# Reading a minibinder interface through its substitutions

A phenylalanine stands out on a strand of the target, offering an aromatic surface beside a group of helices rich in leucines and charged side chains. The target is a cyclic nucleotide-binding domain-containing protein from an Alphaproteobacteria bacterium, and the binder is a 92-residue, three-helix minibinder.

Target sequence: MRADDEWNFRDFEDGEVIFNVGDPGDEAYVIRTGSVDIVIEKDGNQDVVETLAQGDFLGEMALVDEEPRSASAIARGTVSCAVFSKEEIDRSLENSDLLTYALVKLLTKRLRKATAS

Starting binder: SPEEKARLAEQADRIADLLIRRKMKLLVKKKLKGFSPEERQRVFDDAMRAFDEFMAEQEAKGLPEDEEEAFDLLRNFLDSIFRYVDEVAAAQ

Backbone model:
């Protein structure tokens, strides 16, 4: 038996669209390899507003806001992503402690403040 | 490296923030099943505004160094948010 459905990976070729603005946001991605351009339409032109790389989250805001994608995501070179559905994330959260995440958030802000001085 | 540590801390903060917001959204959805999507969204927004304000206050003050005090502070605040949501649910 393969365990591929437990490790949902998806590959994209250079220039392939991962999602378009206006698409439903029911998946999030973690970039494993490659780069992804975040593109918006501005004044009739496509502008790259951010380039994401290995380790970055892609498409996560739609999971929180439950709104359509606010931008397009386009592969720059060959890209591999781990893909997480809203359902999988929600299942993981059922067994987690909100206090733990709040503590992590406070500690990371404290660390950034200390390193900035 | 200091740059690498700062980047990892920023990534951890973004992940924690995402998980907090999603878990709160699910909690509101579960506790307020009989409410409209618009009413659930309003309650979620209010809860997250309160959470964001609390976190900003604690960032300015610094987290208590005593672990038990820090846990109690966070737990008491989160309990107040859960109570707010429960009170809204009971008012239906």
């Amino acid at each position: 038996m393969r365990a591929d459905d437990e490790w949902n990976f998806r590959d994209f070729e250079d220039g392939e669209v991962i999602f378009n603005v206006g698409d439903p946001g029911d998946e999030a991605y973690v970039i494993r390899t490659g780069s992804v351009d975040i593109v918006i339409e501005k004044d009739g032109n496509q502008d790259v507003v951010e380039t994401l790389a290995q380790g970055d989250f892609l498409g996560e805001m739609a999971l929180v806001d439950e709104e359509p994608r606010s931008a397009s995501a386009i592969a720059r070179g060959t890209v591999s992503c781990a893909v997480f559905s809203k359902e999988e994330i929600d299942r993981s959260l059922e067994n987690s402690d909100l206090l733990t995440y709040a503590l992590v958030k406070l500690l990371t802000k404290r660390l950034r403040k200390a390193t900035a001085s | 490296s200091p740059e690498e540590k700062a980047r990892l801390a920023e990534q951890a903060d973004r992940i924690a923030d995402l998980l907090i917001r999603r878990k709160m959204k699910l909690l509101v959805k579960k506790k307020l099943k009989g409410f409209s999507p618009e009413e659930r969204q309003r309650v979620f927004d209010d809860a997250m505004r309160a959470f964001d304000e609390f976190m900003a206050e604690q960032e300015a003050k610094g987290l208590p160094e005593d672990e038990e005090e820090a846990f109690d502070l966070l737990r008491n605040f989160l309990d107040s948010i859960f109570r707010y949501v429960d009170e809204v649910a009971a008012a239906q």

Every structure and outcome here comes from computation, and nothing has been measured. Each trial makes two substitutions in the binder and is compared with the current lead, meaning the best design so far. The starting design is the first lead.

## Trial 1: D to R at position 17, R to K at position 22

Q: What follows from reversing one charge in helix 1 and exchanging one basic residue for another?

A: The variant ranks lower, and its placement on the target is uncertain. In the lead, binder D17 pairs with target K105. Binder R22 forms salt bridges with target E66 and D90 and hydrogen-bonds to the backbone of target L63. R17 may repel that lysine, but there is no reliable structure to show it.

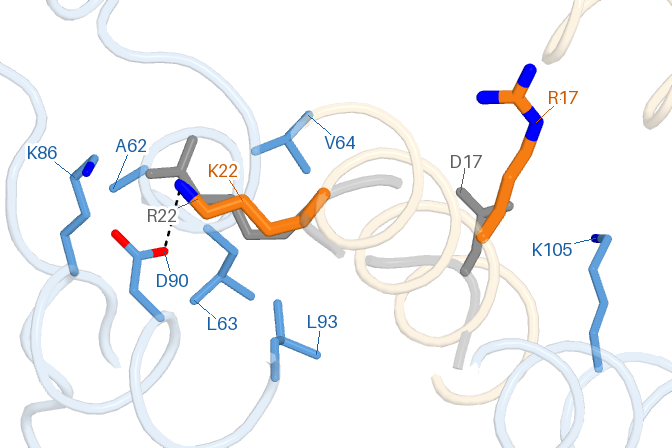
Positions 17 (D to R) and 22 (R to K) near target L63, D90 and K105, with old side chains gray, new ones orange and target residues blue. Each close-up shows one of several predicted models, with close polar atoms joined by dashes; the text counts only contacts that most of the models share.

## Trial 2: L to F at position 18, M to E at position 24

Q: How does helix 1 take an aromatic ring and an extra acid?

A: Predicted affinity is far higher, and this becomes the current lead. Binder L18 rests against target F57, E60 and V64. F18 keeps these neighbors and also reaches target L63 and I89, suggesting that the ring fills a largely hydrophobic pocket better. Position 24 only grazes target L98 in either form, so F18 is the likelier contributor, though it is not tested alone.

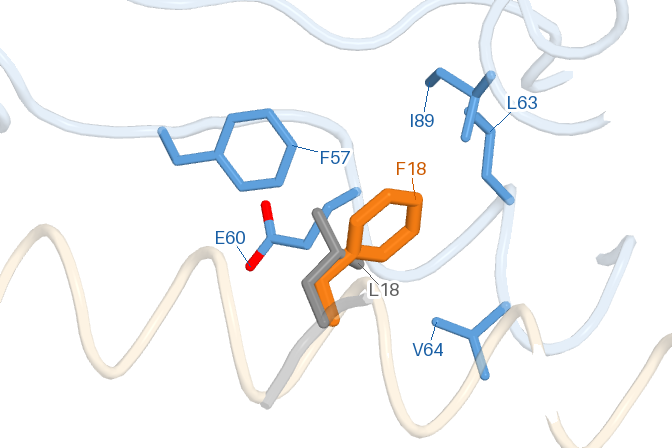
L to F at position 18, among target F57, E60, L63, V64 and I89.

## Trial 3: A to S at position 12, Q to R at position 41

Q: What do a hydroxyl in helix 1 and a positive charge in helix 2 do?

A: The pair scores below the current lead. Binder position 12 just brushes target V104 and T108 before and after, and position 41 has no lasting target contact. Binder E10 leaves target R112 while binder A16 gains target K105, which explains little. Serine's weaker preference for helices may matter.

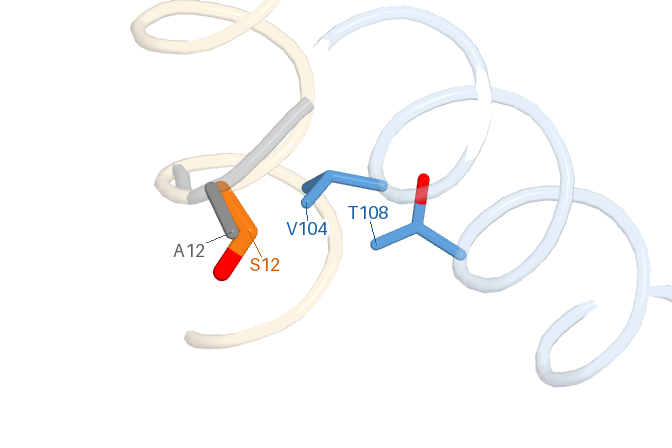
A to S at position 12, beside target V104 and T108.

## Trial 4: E to R at position 10, A to E at position 16

Q: What happens when helix 1 trades an acid for a base and gains an acid further along?

A: The variant ranks far lower. Binder E10 lies against target R112, whereas R10 finds no steady partner, perhaps through repulsion. Binder E16 touches target K105 and hydrogen-bonds to T108, but gives up alanine's contact with V104. A large, charged side chain may fit poorly there despite the new bond.

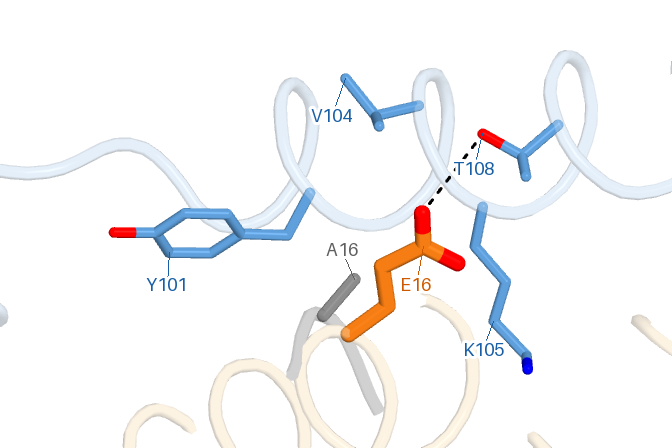
A to E at position 16, with target Y101, V104, K105 and T108.

## Trial 5: R to K at position 7, R to W at position 22

Q: How does the design fare when two arginines in helix 1 are replaced?

A: It scores far below the current lead, with no dependable binding arrangement. In the lead, binder R7 pairs with target D56, and binder R22 with target E66 and D90. Lysine keeps the charge at position 7, but tryptophan cannot form salt bridges, making W22 the more plausible culprit.

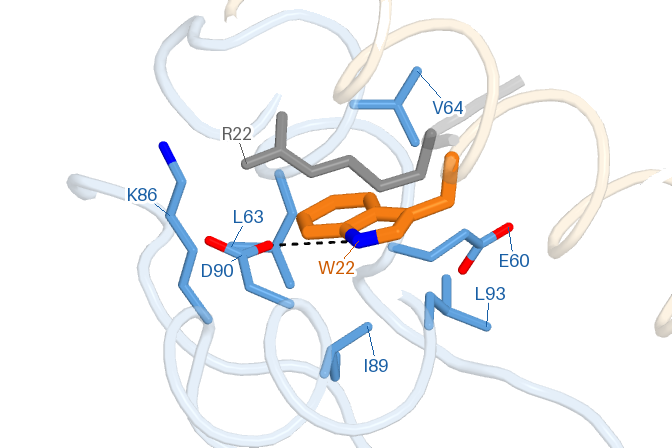
R to W at position 22, near target L63, K86, D90 and L93.

## Trial 6: M to F at position 55, F to K at position 71

Q: What if helix 2 gains a phenylalanine and helix 3 gives one up?

A: The substitutions are predicted to stabilize the complex, and both carry into the new lead. Binder M55 touches target K105 and L106, and F55 extends this to A102 and K109. The ring plausibly suits a surface of nonpolar residues and lysine carbon chains. Binder K71 meets target L103, where F71 meets L99. Their separate shares of the gain are unknown.

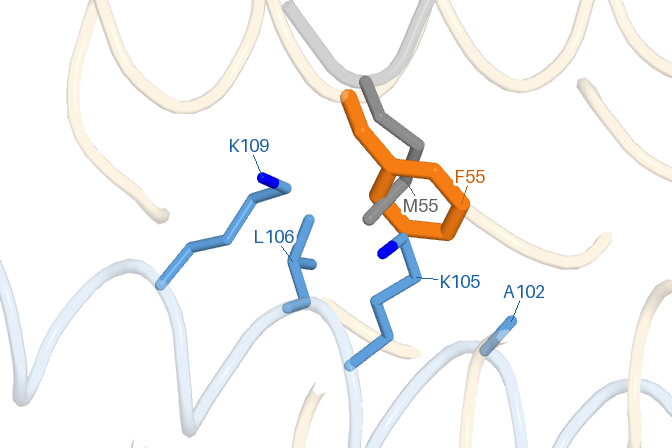
M to F at position 55, against target A102, K105, L106 and K109.

## Trial 7: I to W at position 15, I to L at position 20

Q: Does it matter which hydrophobic residues occupy these helix 1 positions?

A: The variant ranks about level, so the current lead stays. Binder W15 keeps target F57 and adds V30. Binder L20 retains target Y101 and A102 but loses L98 and K105, and binder R14 loses its salt bridge to target E60. Gains and losses may cancel.

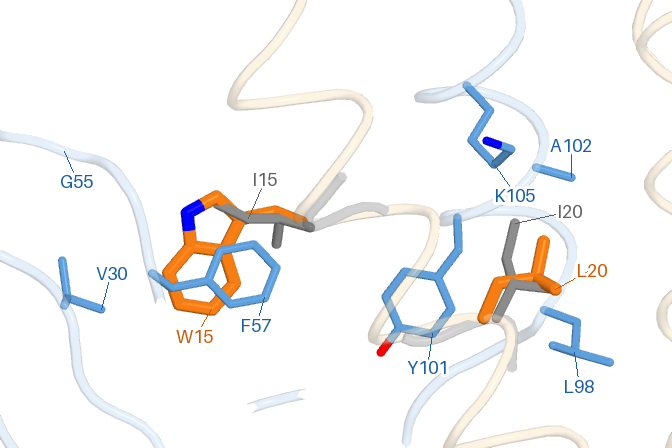
I to W at position 15 and I to L at position 20, with target V30, F57, L98 and Y101.

## Trial 8: R to Q at position 7, R to I at position 75

Q: What comes of removing a positive charge from both helix 1 and helix 3?

A: Predicted affinity is lower. Binder R7 now hydrogen-bonds to the backbone of target Q54, which the shorter Q7 hardly reaches. Binder position 75 contacts target L99 either way. The salt bridge from binder R14 to target E60 also disappears, so weaker polar anchoring is a reasonable explanation.

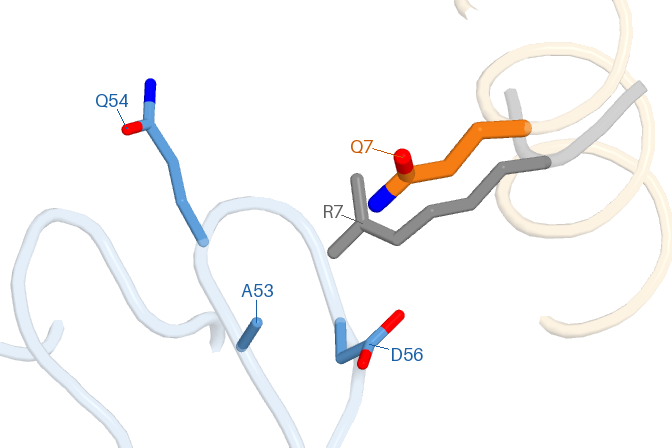
R to Q at position 7, near target A53, Q54 and D56.

## Trial 9: A to S at position 16, R to M at position 21

Q: How do a small polar residue and a flexible nonpolar one perform in helix 1?

A: Together they are predicted to destabilize the complex. Binder S16 keeps alanine's contacts with target V104 and K105, and binder M21 adds target M61 to V64. The losses lie elsewhere: binder K25 parts from target D65, binder E59 from target K109, and binder R22 from the backbone of target V64. Extra packing apparently fails to compensate.

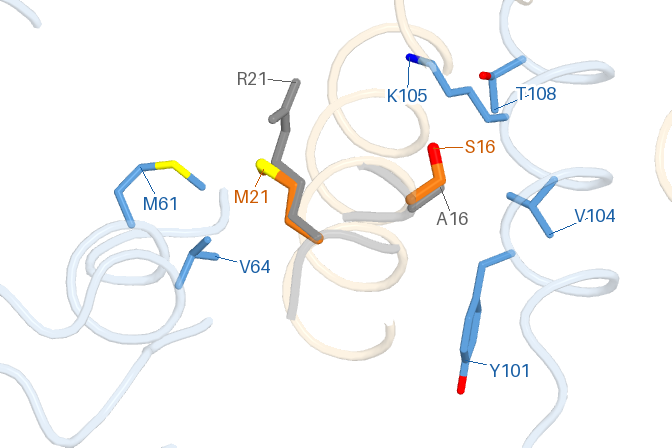
A to S at position 16 and R to M at position 21, with target M61, V64, V104 and K105.

## Trial 10: K to R at position 29, L to G at position 63

Q: What is the effect of an arginine late in helix 1 and a glycine in a loop?

A: The variant ranks higher and takes over as the current lead. Binder K29 scarcely reaches target E66, while the longer R29 forms a salt bridge with it. Binder G63 gives up leucine's packing against target L106 and R110. The salt bridge may outweigh that loss, or glycine may ease the loop's geometry.

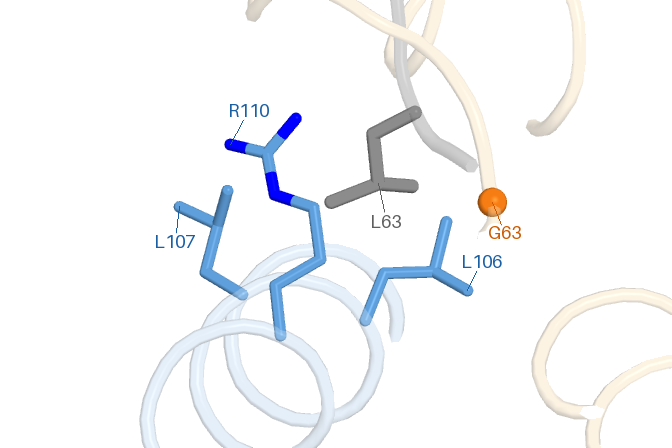
L to G at binder position 63, near target L106, L107 and R110.

## Trial 11: Q to E at position 11, F to M at position 55

Q: What happens when an amide in helix 1 becomes an acid and methionine returns to helix 2?

A: Predicted affinity is far lower. Binder Q11 hydrogen-bonds to target D56 and the backbone of Q54. E11 loses both bonds, probably because a carboxylate cannot donate them and repels aspartate. Binder M55 also loses target A102, though binder F51 picks it up. Either substitution could contribute.

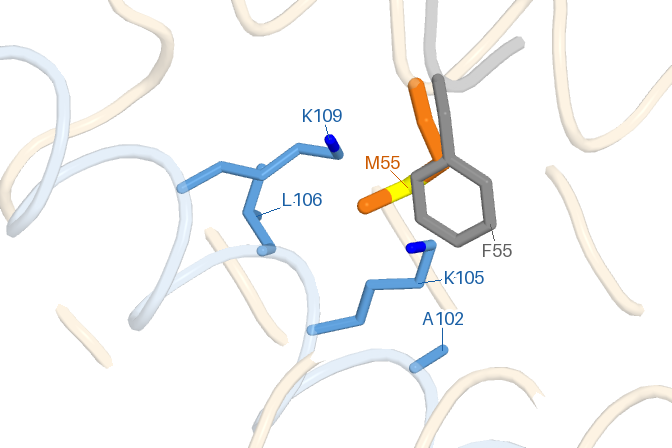
F to M at position 55, with target A102, K105, L106 and K109.

## Trial 12: F to P at position 18, L to K at position 74

Q: How does the binder respond to proline in helix 1 and lysine in helix 3?

A: It ranks far below the current lead and cannot be placed on the target with confidence. Proline removes binder F18's ring from its pocket and tends to disrupt helices. Lysine puts a charge where binder L74 meets the nonpolar target residues L99, A102, L103 and L106. Either could plausibly upset the interface.

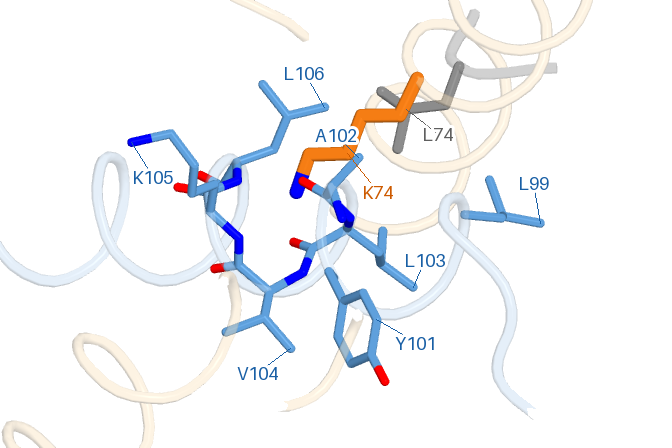
L to K at position 74, overlaid on the earlier design's pose, with target L99, A102, L103 and L106.

## Trial 13: Q to E at position 11, L to F at position 74

Q: What if the acid at position 11 is paired with an aromatic ring in helix 3?

A: The pair is predicted to destabilize the complex greatly. Binder F74 touches the same target residues as leucine, while binder E11 again loses the bonds to target Q54 and D56. Both variants carrying E11 fall sharply, which points toward the glutamate without clearing F74.

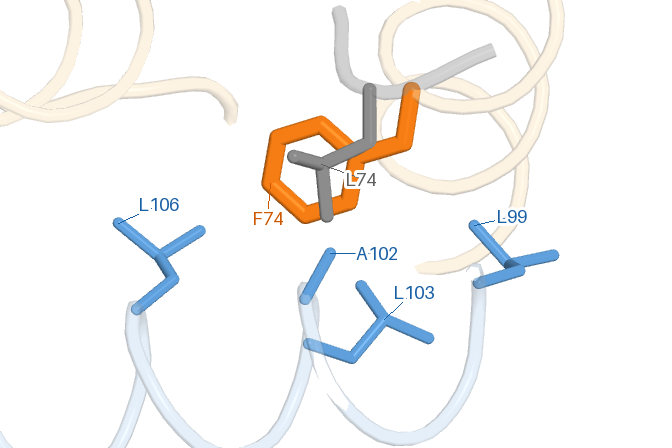
L to F at position 74, against target L99, A102, L103 and L106.

## Trial 14: D to E at position 17, R to K at position 22

Q: Are two charge-preserving substitutions in helix 1 neutral?

A: The variant scores below the current lead. Binder E17 still pairs with target K105. Binder K22 keeps target D90 and the backbone of L63, but loses E66 and the backbone of V64. Arginine's broad guanidinium group seems better at joining several partners. A modelled pose survives with K22 here, which casts suspicion on R17 in trial 1, although the lead has since changed.

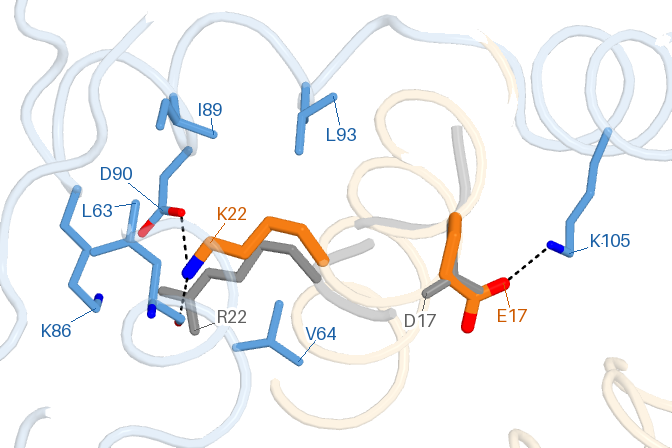
D to E at position 17 and R to K at position 22, with target L63, V64, D90 and K105.

## Trial 15: L to N at position 26, P to G at position 64

Q: What do a polar residue in helix 1 and a second glycine in the loop bring?

A: The design ranks far lower, and the binder shifts on the target. Binder L26 lies against target D90 and L93, and the backbone of binder P64 hydrogen-bonds to target R110. Neither replacement keeps a steady contact. Lost packing and a looser loop may both play a part.

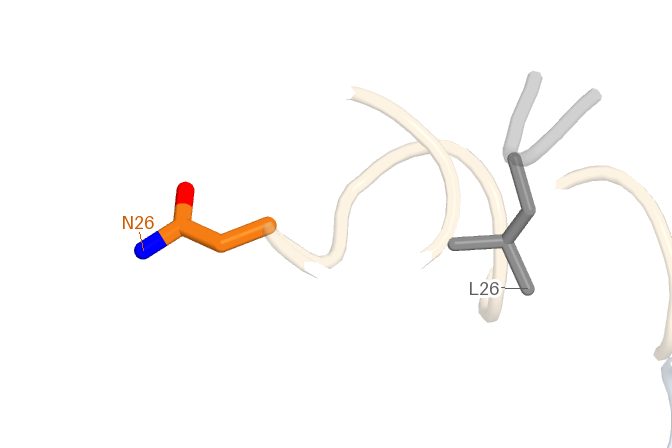
L to N at position 26, with the binders superimposed and no target residue near enough to draw.

## Trial 16: A to M at position 9, K to V at position 23

Q: How does helix 1 fare with methionine and valine at these positions?

A: Predicted affinity is much lower, and the binder docks differently. In the lead, binder A9 touches target R112, while binder K23 lies along target L93 and L98 and hydrogen-bonds to the L93 backbone. M9 instead meets target N95, and V23 meets target L107 and L111. Valine's side chain cannot make lysine's bond and methionine may crowd its site, so either could prompt the move.

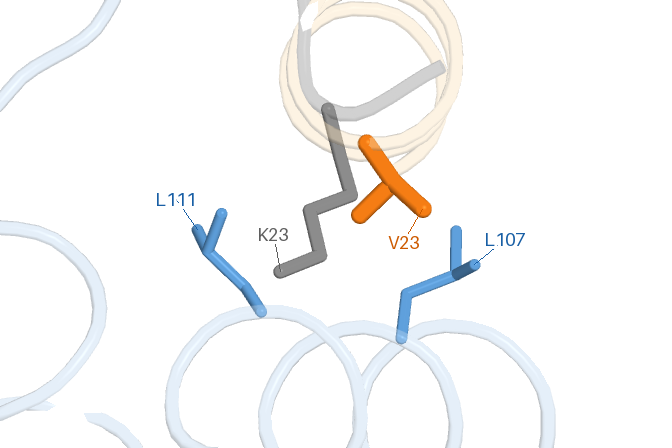
K to V at position 23, with the binders superimposed and target L107 and L111 shown.

## What this target wants from a binder

The best design is the lead from trial 10, which ranks far above the start and has a confidently predicted interface. It carries L to F at position 18, M to E at position 24, K to R at position 29, M to F at position 55, L to G at position 63 and F to K at position 71.

Final binder: SPEEKARLAEQADRIADFLIRRKEKLLVRKKLKGFSPEERQRVFDDAMRAFDEFFAEQEAKGGPEDEEEAKDLLRNFLDSIFRYVDEVAAAQ

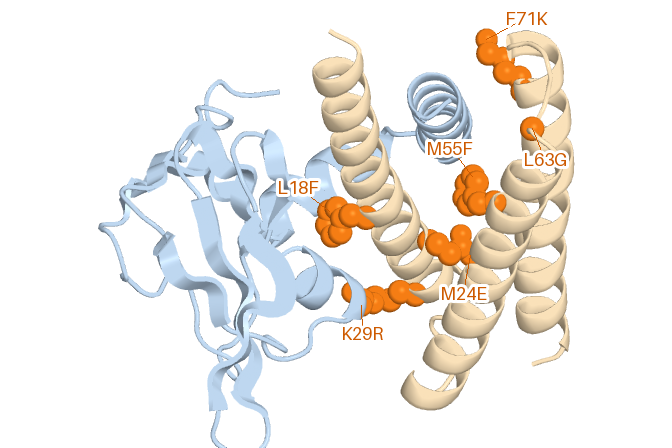
The final complex, with the target pale blue, the binder pale orange and side chains that differ from the start as orange spheres.

Because substitutions come in pairs, each preference is an inference. The predictions favor phenylalanine at binder position 18, in the pocket beside target F57, and at position 55, against target A102, K105 and L106. They also favor keeping binder L26 against target L93 and binder L74 on the nonpolar patch around target L99 and L103. Positions 15 and 20 appear to tolerate other hydrophobic residues, at least together.

Around this packing, the predictions favor well-matched polar groups: binder R7 and Q11 toward target Q54 and D56, an acid at position 17 facing target K105, and R22 and R29 toward target E66, with R22 also reaching D90. Binder K23 and P64 are best retained for their hydrogen bonds, and alanine remains the preferred choice at positions 9 and 16.

The predictions argue against an acid at position 11, a base at position 17, any tested replacement of R22, proline at position 18 and a charge at position 74. An added contact is no guarantee of higher predicted affinity, particularly when existing hydrogen bonds and salt bridges are lost along the way.